# Nanobody designs against a Fis family response regulator

The target was a Fis family DNA-binding response regulator from Cyclobacteriaceae.

Target sequence: MKNNVILVVDDELEIRALLTRFLARKGYEVISAGTLSEGRKLVDQKHPNLIFLDVNLPDGNGIKELKKWSSEFDWLQVIMMSAFDHQEARDEAFDSGAMYFLSKPFNLAKLEQVIQKKITKNN

Starting nanobody, numbered sequentially along the chain: QVQLVESGGGLVQPGGSLRLSCVASGFTISDYVINWFRQAPGKEREFVAGVNGIEDYIYYADSVKGRFTVSRDDAKNTVYLQMNSLKPEDTGVYYCKRNPWGGSPSLWGQGTQVTVSS

This is the structural model for those sequences.
Amino acid sequence: MKNNVILVVDDELEIRALLTRFLARKGYEVISAGTLSEGRKLVDQKHPNLIFLDVNLPDGNGIKELKKWSSEFDWLQVIMMSAFDHQEARDEAFDSGAMYFLSKPFNLAKLEQVIQKKITKNN
Amino acid sequence: QVQLVESGGGLVQPGGSLRLSCVASGFTISDYVINWFRQAPGKEREFVAGVNGIEDYIYYADSVKGRFTVSRDDAKNTVYLQMNSLKPEDTGVYYCKRNPWGGSPSLWGQGTQVTVSS
């Protein structure tokens, strides 16, 4: 049985709402958090197999937290999101366990490309 | 059996060169982010260089920029790390790692030893 739970961690309500609507239309169960602390609780409770994770959150840096989460959960697939696409942030995201880095603002076409085929596992 | 296997390590003098290989079995290496890490005795693993196969994006730790080059041979399902101008500080076990994606968890190779000494 495949895991259909996706977590969105972003302090902007509009981003959470956009991703929730888009991913729910694709058949995923979407849960969201506005902080890293709330996000970590949801990782522990729901074991999402994919996270959309913002870099800048009220309670810290998402990439630094990703490094910790990736060492603990070898199954956790990550897409980073950021309004600032610096080469150093992008590089650090990938070495910390992310597969994609999305520059904000992003549109539905970019989201479609990112999630196509490679974020779901067929049984 | 899904695996990564590193090879190409050895003993080399400072200023010398080595080429490491990371060969994937059971999956297509170009579909993933593949990172090289290294670990010296008594130290934590540290990032060296990597490639995002989907975006054709290659990146390096500051300590190796200009000296190391990552490349990929999709026909051989292999990622290479060309190491030039080697220093004693480059000594360690070199691992390749696949990031989680497509329902596949992270995966580490067993490592290959690089020793740079005069």
């Amino acid at each position: 049985m495949k895991n259909n739970v996706i977590l969105v961690v972003d302090d902007e309500l509009e981003i959470r709402a956009l991703l929730t609507r888009f991913l729910a239309r694709k058949g995923y169960e979407v849960i969201s958090a506005g902080t890293l602390s709330e996000g970590r609780k949801l990782v522990d409770q729901k074991h999402p197999n994919l996270i959309f994770l913002d870099v800048n959150l009220p309670d810290g840096n998402g990439i630094k937290e990703l490094k910790k989460w990736s060492s603990e959960f070898d199954w956790l697939q990550v897409i980073m999101m950021s309004a600032f696409d610096h080469q150093e942030a992008r590089d650090e995201a990938f070495d910390s366990g992310a597969m994609y880095f999305l520059s904000k603002p992003f549109n539905l076409a970019k989201l479609e490309q990112v999630i196509q085929k490679k974020i779901t596992k067929n049984n | 059996q899904v695996q990564l296997v590193e090879s190409g390590g050895g003993l080399v003098q400072p200023g010398g060169s080595l080429r490491l290989s990371c060969v994937a079995s059971g999956f297509t290496i170009s579909d993933y982010v593949i990172n090289w890490f290294r670990q010296a005795p008594g130290k934590e693993r540290e990032f060296v260089a990597g490639v995002n196969g989907i975006e054709d994006y290659i990146y390096y730790a500051d300590s190796v920029k200009g000296r190391f080059t990552v490349s990929r041979d999709d026909a051989k399902n292999t990622v290479y790390l060309q190491m030039n101008s080697l220093k004693p500080e480059d000594t360690g076990v070199y691992y390749c790692k696949r990031n989680p994606w497509g329902g596949s968890p992270s995966l580490w190779g067993q490592g290959t030893q690089v020793t740079v000494s005069s």

All structures and outcomes described here were predicted by computation, and none was checked by experiment.

## p.Gly102Asn

The CDR3 mutation p.Gly102Asn ranked worse than the starting nanobody, which remained the baseline. Glycine and asparagine made the same backbone hydrogen bond to target Gln77. The added amide found no new partner, and the contacts did not explain the decline.

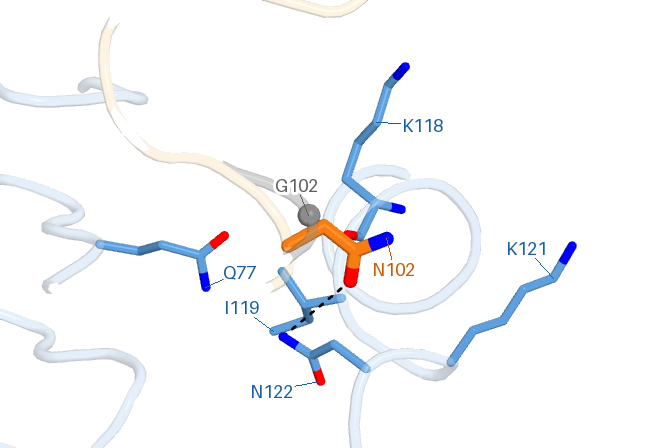
The p.Gly102Asn site, with the old residue in gray, the new side chain in orange and target residues including Gln77, Lys118 and Lys121 in blue. These views use one predicted model apiece and draw its polar contacts as dashes; the text follows the consensus of the predictions, so the two can differ.

## p.Tyr32Asp + p.Tyr57Ser

Together, p.Tyr32Asp + p.Tyr57Ser ranked far worse, and the nanobody could not be placed reliably. In CDR2, Tyr57 had lain against target Arg90, Asp91 and Phe94 and hydrogen-bonded to Asp91, whereas CDR1 Tyr32 had only grazed target Met99. Serine is too short to cover that helical surface, making it the likelier cause, although neither mutation was tested alone.

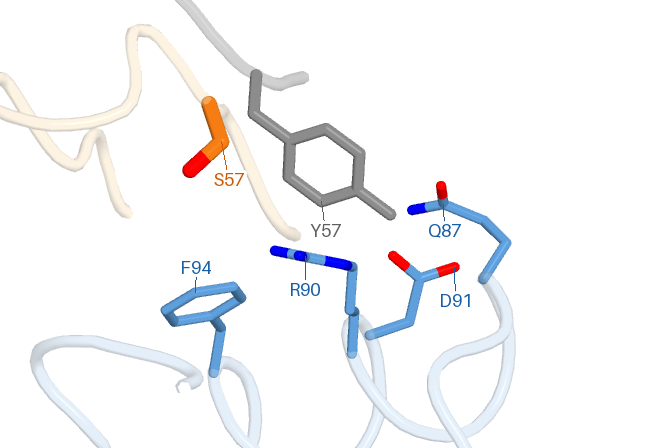
Binder p.Tyr57Ser beside target Gln87, Arg90, Asp91 and Phe94.

## p.Asp31Trp + p.Ser104Leu

The design with p.Asp31Trp + p.Ser104Leu underperformed heavily in silico and gave no dependable binding mode. CDR1 Asp31 had formed a salt bridge with target Lys118, which neutral tryptophan cannot replace. CDR3 Ser104 had scarcely reached target Gln77. The lost charge or the added bulk at either site may have been responsible.

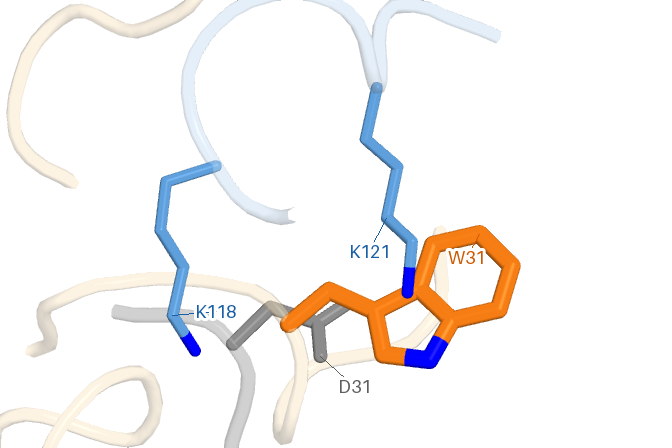
Binder p.Asp31Trp with target Lys118 and Lys121.

## p.Ile54Ser + p.Ser106Glu

Combining p.Ile54Ser + p.Ser106Glu ranked far worse, leaving the complex uncertain. CDR2 Ile54 had rested on target Met99 and Tyr100, and CDR3 Ser106 had shared a backbone-to-backbone hydrogen bond with target Asp74. The pair removed hydrophobic surface and introduced an acid near an acid, and either could have contributed.

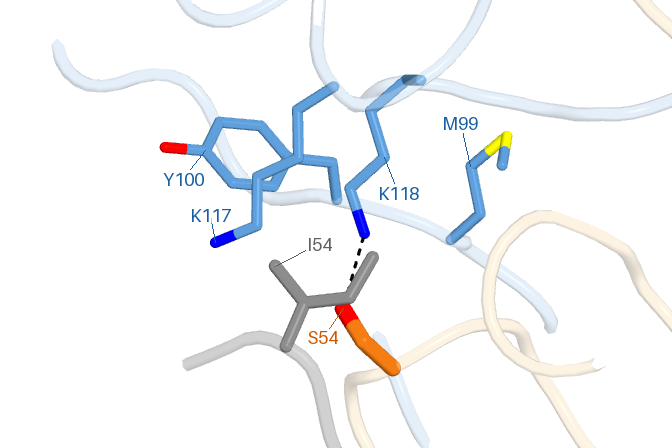
Binder p.Ile54Ser among target Met99, Tyr100, Lys117 and Lys118.

## p.Val33Thr

On its own, p.Val33Thr ranked far worse, with no credible placement on the target. CDR1 Val33 had packed against target Phe94 and Met99. Threonine has nearly the same shape but exchanges a methyl for a hydroxyl, which suggested that this hydrophobic patch tolerated a polar group poorly.

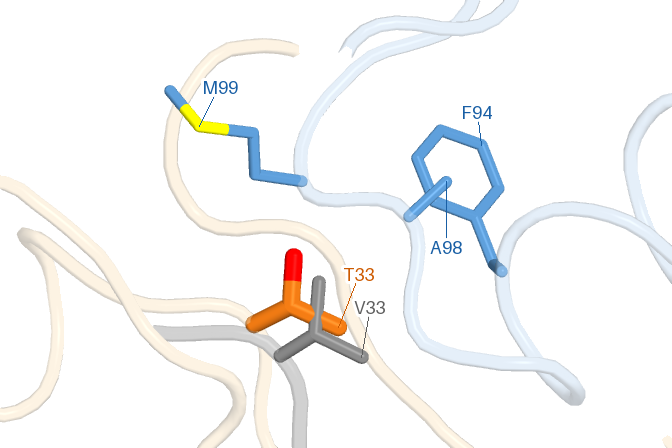
Binder p.Val33Thr next to target Phe94, Ala98 and Met99.

## p.Trp101Gly

The mutation p.Trp101Gly outperformed the starting nanobody in silico and became the baseline. CDR3 Trp101 had contacted target Leu50, Gln77, Ile79, Met99, Tyr100 and Lys118, while glycine only brushed Gln77, Met99 and Lys118.

Other binder residues adjusted: Asn52 gained contact with target Phe94, Pro105 reached target Trp75, and Ile54 traded target Met99 and Tyr100 for Lys118. Removing the indole may have let the loops settle more comfortably, so its extensive contacts had been a poor guide to its value.

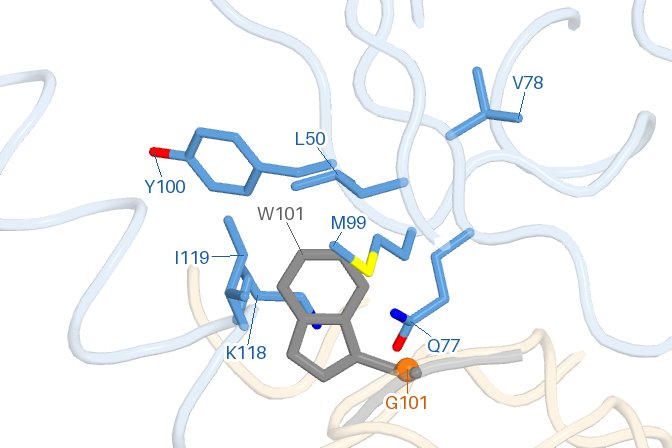
Binder p.Trp101Gly with target residues including Leu50, Gln77, Met99, Tyr100 and Lys118.

## p.Glu55Gln + p.Gly102Asn

Adding p.Glu55Gln + p.Gly102Asn ranked better, and both mutations joined p.Trp101Gly in the baseline. CDR2 Glu55 had made a salt bridge with target Arg90 and a hydrogen bond to Tyr100. Glutamine instead lay against Tyr100 and hydrogen-bonded to the target's Phe101 backbone, plausibly helped by an amide's ability to donate as well as accept.

Binder Asn102 kept the backbone bond to target Gln77 and added contact with Lys121, while binder Ile54 regained target Tyr100. Since p.Gly102Asn had underperformed alone, either Gln55 outweighed it or the neighboring Gly101 changed its effect.

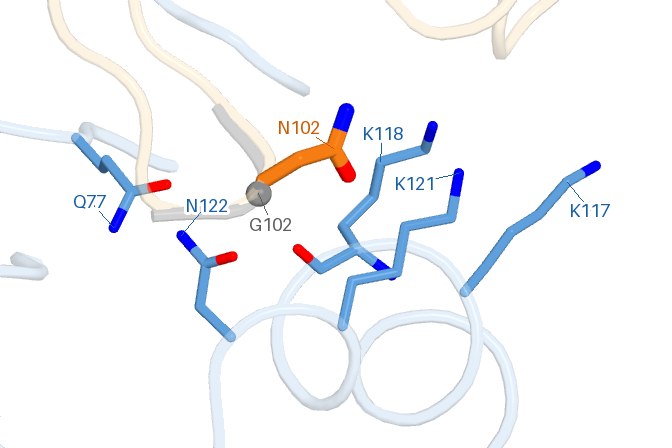
Binder p.Gly102Asn near target Gln77, Lys118 and Lys121.

## p.Gly101Ile

With p.Gly101Ile, the design ranked worse than the new baseline. Ile101 made a backbone hydrogen bond to target Gln77, and gains elsewhere included a salt bridge from binder Asp31 to target Lys118. However, binder Val33 and Asn35 both lost their contacts with target Phe94. As with tryptophan, bulk at 101 appeared to compromise the fit of other loops.

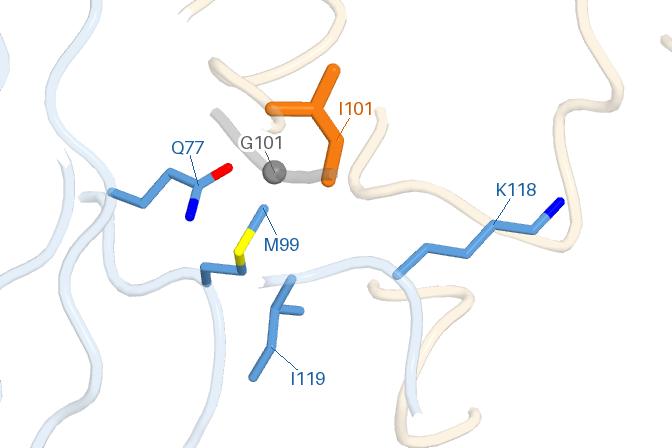
Binder p.Gly101Ile beside target Gln77, Met99, Lys118 and Ile119.

## p.Tyr59Lys + p.Ser106Lys

The pair p.Tyr59Lys + p.Ser106Lys ranked far worse and yielded no trustworthy complex. CDR2 Tyr59 had covered target Asp91 and Phe94, and binder Ser106 had bonded to the backbone of target Asp74. Lysines might seem suited to these acidic neighbors, but any attraction apparently failed to offset the lost ring or the longer side chain at 106.

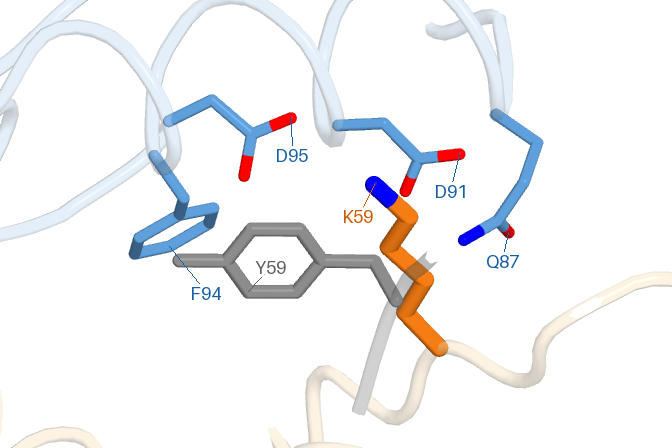
Binder p.Tyr59Lys with target Gln87, Asp91, Phe94 and Asp95.

## p.Tyr57Phe + p.Lys97Met

In silico, p.Tyr57Phe + p.Lys97Met underperformed by a wide margin, without a reliable pose. Binder Tyr57 had hydrogen-bonded to target Asp91 and the Gln87 backbone, and phenylalanine lacks the hydroxyl for such bonds. CDR3 Lys97 had only skimmed target Gly97 but might have supported its own loop, so the hydroxyl could not be singled out.

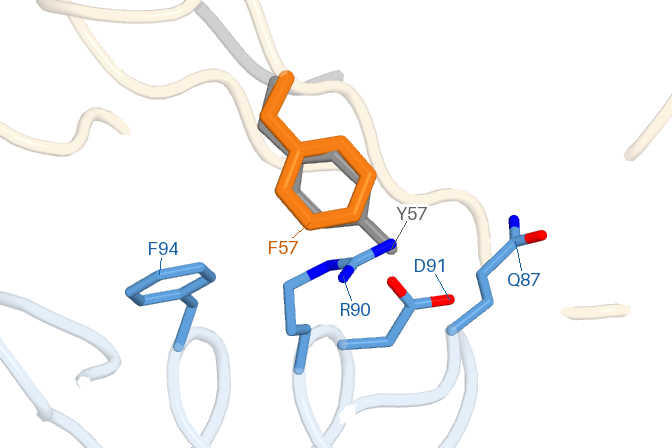
Binder p.Tyr57Phe laid onto the baseline pose, beside target Gln87, Arg90, Asp91 and Phe94.

## p.Tyr59Asn

The single mutation p.Tyr59Asn ranked worse. Asparagine still touched target Asp91 but no longer reached Phe94. Binder Asn52 also lost that phenylalanine, and binder Val33 lost target Met99. The aromatic ring at 59 probably helped seat its neighbors on the hydrophobic patch.

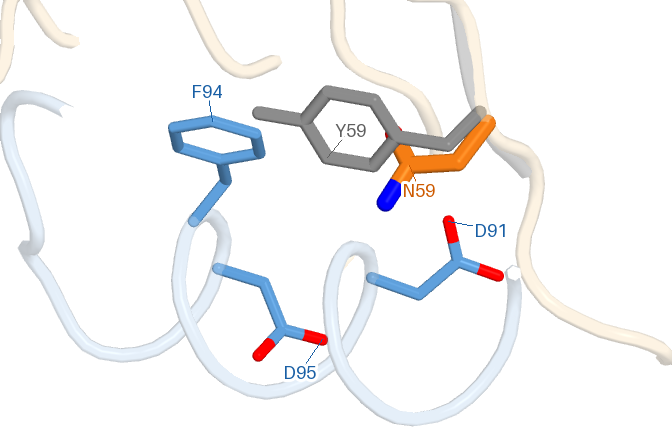
Binder p.Tyr59Asn near target Asp91, Phe94 and Asp95.

## p.Asp31Leu + p.Pro100Leu

A far worse ranking followed p.Asp31Leu + p.Pro100Leu, and the binding mode was unresolved. In this baseline, binder Asp31 had formed a salt bridge with target Lys121, and CDR3 Pro100 had sat against target Leu76 and Gln77. The leucines removed both a complementary charge and a backbone constraint, whose effects could not be separated.

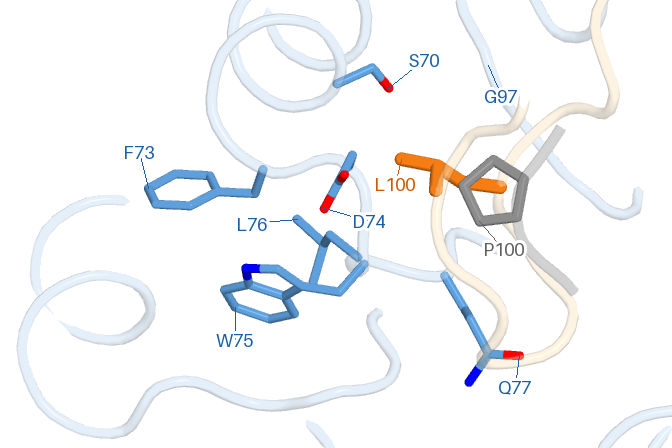
Binder p.Pro100Leu laid onto the baseline pose, with target residues including Trp75, Leu76 and Gln77.

## p.Gln55Phe

The p.Gln55Phe design ranked far worse. Phenylalanine retained contact with target Tyr100 and reached Ile119, but gave up the hydrogen bond to the Phe101 backbone. Binder Tyr57 lost its packing against target Arg90 and Asp91, and binder Asn102 lost its bond to target Gln77. Accommodating the ring seemed to disturb both CDR2 and CDR3.

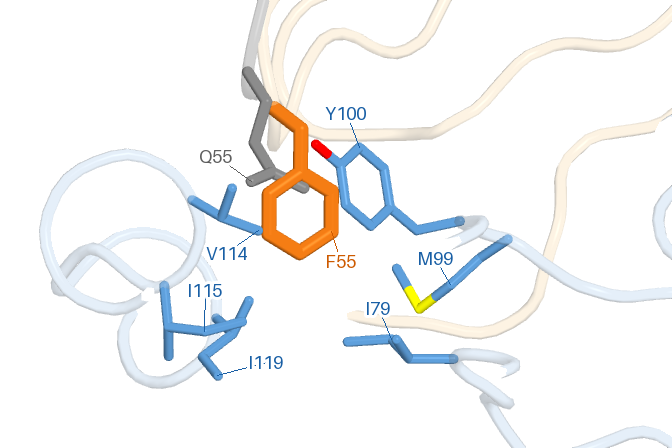
Binder p.Gln55Phe, with the baseline laid onto the new pose, near target Met99, Tyr100 and Ile119.

## p.Gln55Phe + p.Gly101Pro

Pairing p.Gln55Phe + p.Gly101Pro also ranked far worse, this time with no convincing pose. The amide that had bonded to target Phe101 was again removed. Proline may have added strain where binder Gly101 had lightly touched target Gln77 and Met99, but p.Gln55Phe alone had sufficed for a large decline.

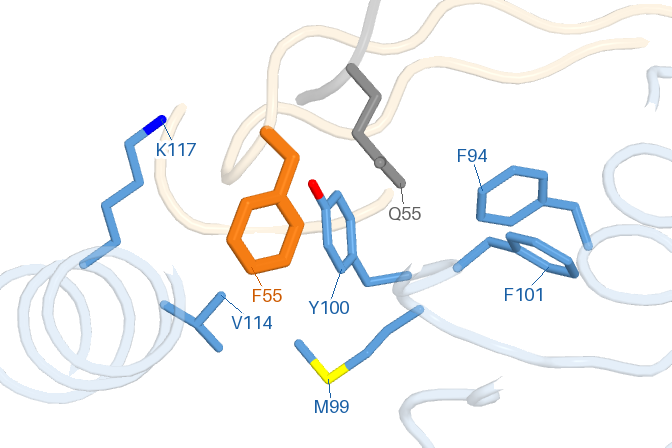
Binder p.Gln55Phe among target Phe94, Met99, Tyr100 and Phe101.

## p.Tyr57Trp + p.Ser106Gln

The combination p.Tyr57Trp + p.Ser106Gln greatly underperformed the baseline in silico, and the nanobody shifted on the target. Trp57 lay against target Phe94, Tyr100 and Ile119, abandoning the tyrosine's contacts with Gln87, Arg90 and Asp91. Binder Gln106 preserved the backbone bond to target Asp74 and also packed against it.

New framework contacts included a salt bridge from Glu44 to target Lys67, but binder Val33 and Asn35 came away from target Phe94. The larger ring may have driven the shift, though it was not tested alone.

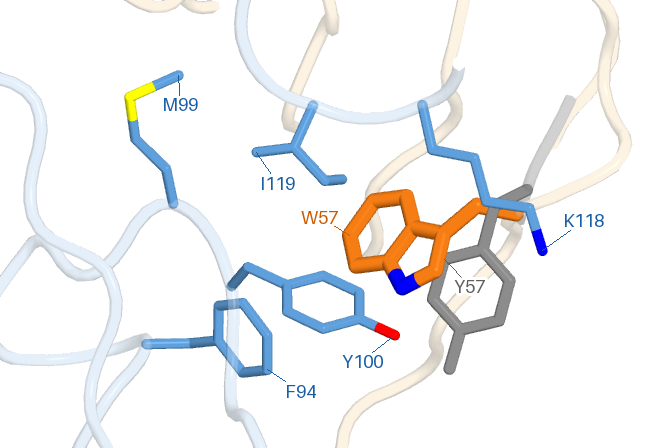
Binder p.Tyr57Trp, with the baseline laid onto the new pose, beside target Phe94, Tyr100 and Ile119.

## p.Gln55His + p.Gly101Ile

With p.Gln55His + p.Gly101Ile, the design ranked far worse and could not be positioned with confidence. Isoleucine at 101, near target Gln77 and Met99, had been less damaging alone. Histidine therefore probably added to the loss, perhaps because its ring could not reproduce glutamine's fit against target Tyr100 and the Phe101 backbone.

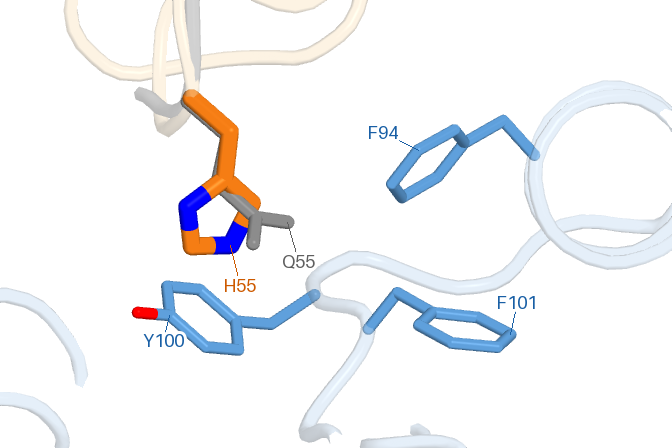
Binder p.Gln55His laid onto the baseline pose, with target Phe94, Tyr100 and Phe101.

## p.Gly101Leu + p.Ser106Glu

The mutations p.Gly101Leu + p.Ser106Glu underperformed severely in silico. Like isoleucine, Leu101 gained a backbone bond to target Gln77 while binder Val33 and Asn35 lost target Phe94. Target Met99 also exchanged binder Val33 for Asn52 and Ile54. Binder Glu106 lost the backbone bond to target Asp74 and brought a like charge close to it, so repulsion may have compounded the bulk at 101.

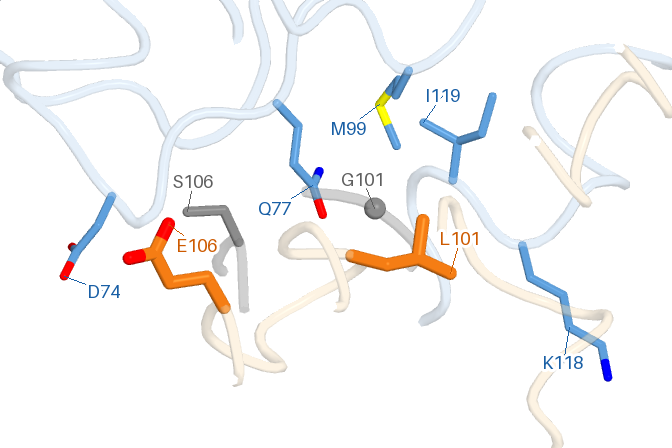
Binder p.Gly101Leu + p.Ser106Glu with target Asp74, Gln77, Met99, Lys118 and Ile119.

## p.Asn35His + p.Gly103Leu

The design carrying p.Asn35His + p.Gly103Leu ranked worse. CDR1 His35 kept the hydrogen bond to the target's Phe94 backbone and added contact with Asp95. CDR3 Leu103 kept its backbone bond to target Gln77 and reached Asn49. Despite these and other gains, binder Val33 and Asn99 lost target Phe94, and binder Tyr59 lost target Asp91. One or both larger side chains may have loosened the fit along that helix.

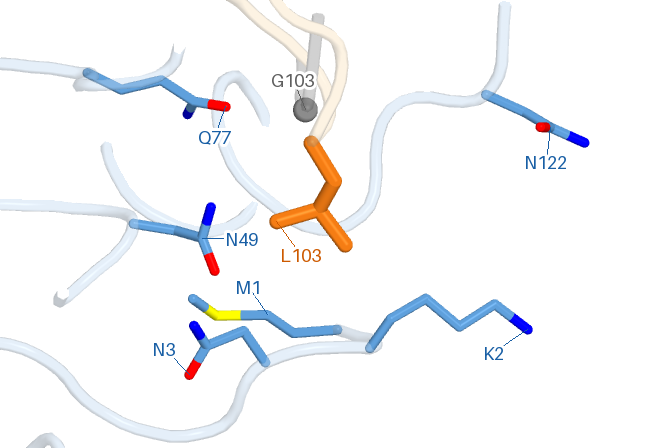
Binder p.Gly103Leu with target residues including Asn49, Gln77 and Asn122.

## p.Glu55Gln + p.Trp101Gly + p.Gly102Asn

The best design overall carried p.Glu55Gln + p.Trp101Gly + p.Gly102Asn. It ranked far better than the starting nanobody, and its interface was predicted with moderate confidence.

Final sequence: QVQLVESGGGLVQPGGSLRLSCVASGFTISDYVINWFRQAPGKEREFVAGVNGIQDYIYYADSVKGRFTVSRDDAKNTVYLQMNSLKPEDTGVYYCKRNPGNGSPSLWGQGTQVTVSS

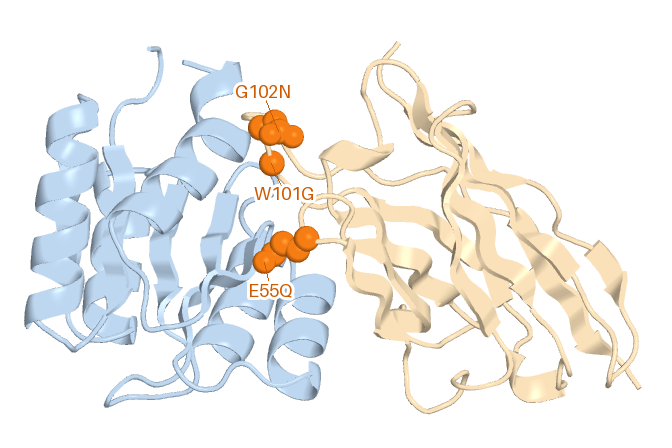
The whole final complex, with the target in pale blue, the binder in pale orange and the side chains that differ from the start as orange spheres.

## What the predictions favored

The predictions favored a close fit around target Phe94 and Met99. On the binder, that meant nonpolar Val33, aromatic Tyr59, and amides at 35 and 99 that hydrogen-bonded to the target backbone. Tyr57 supplied both a ring and a hydroxyl along the target helix, although its replacements were only tested in pairs. At 55, glutamine reached the backbone of target Phe101 and fared better than phenylalanine or histidine.

In CDR3, the preferred design had glycine at 101, prolines at 100 and 105 against target Asp74 to Gln77, and backbone hydrogen bonds from 102, 103 and 106. Asn102 was favored only alongside Gln55 and Gly101. In CDR1, an acid at 31 complemented a target lysine, though its contribution was never isolated.

The clearest changes to avoid were a polar group at 33, loss of the ring at 59, an aromatic residue at 55 and bulk at 101, with weaker evidence against an acid at 106. New contacts elsewhere did not rescue any design that had lost its modelled contacts from Val33 to target Phe94.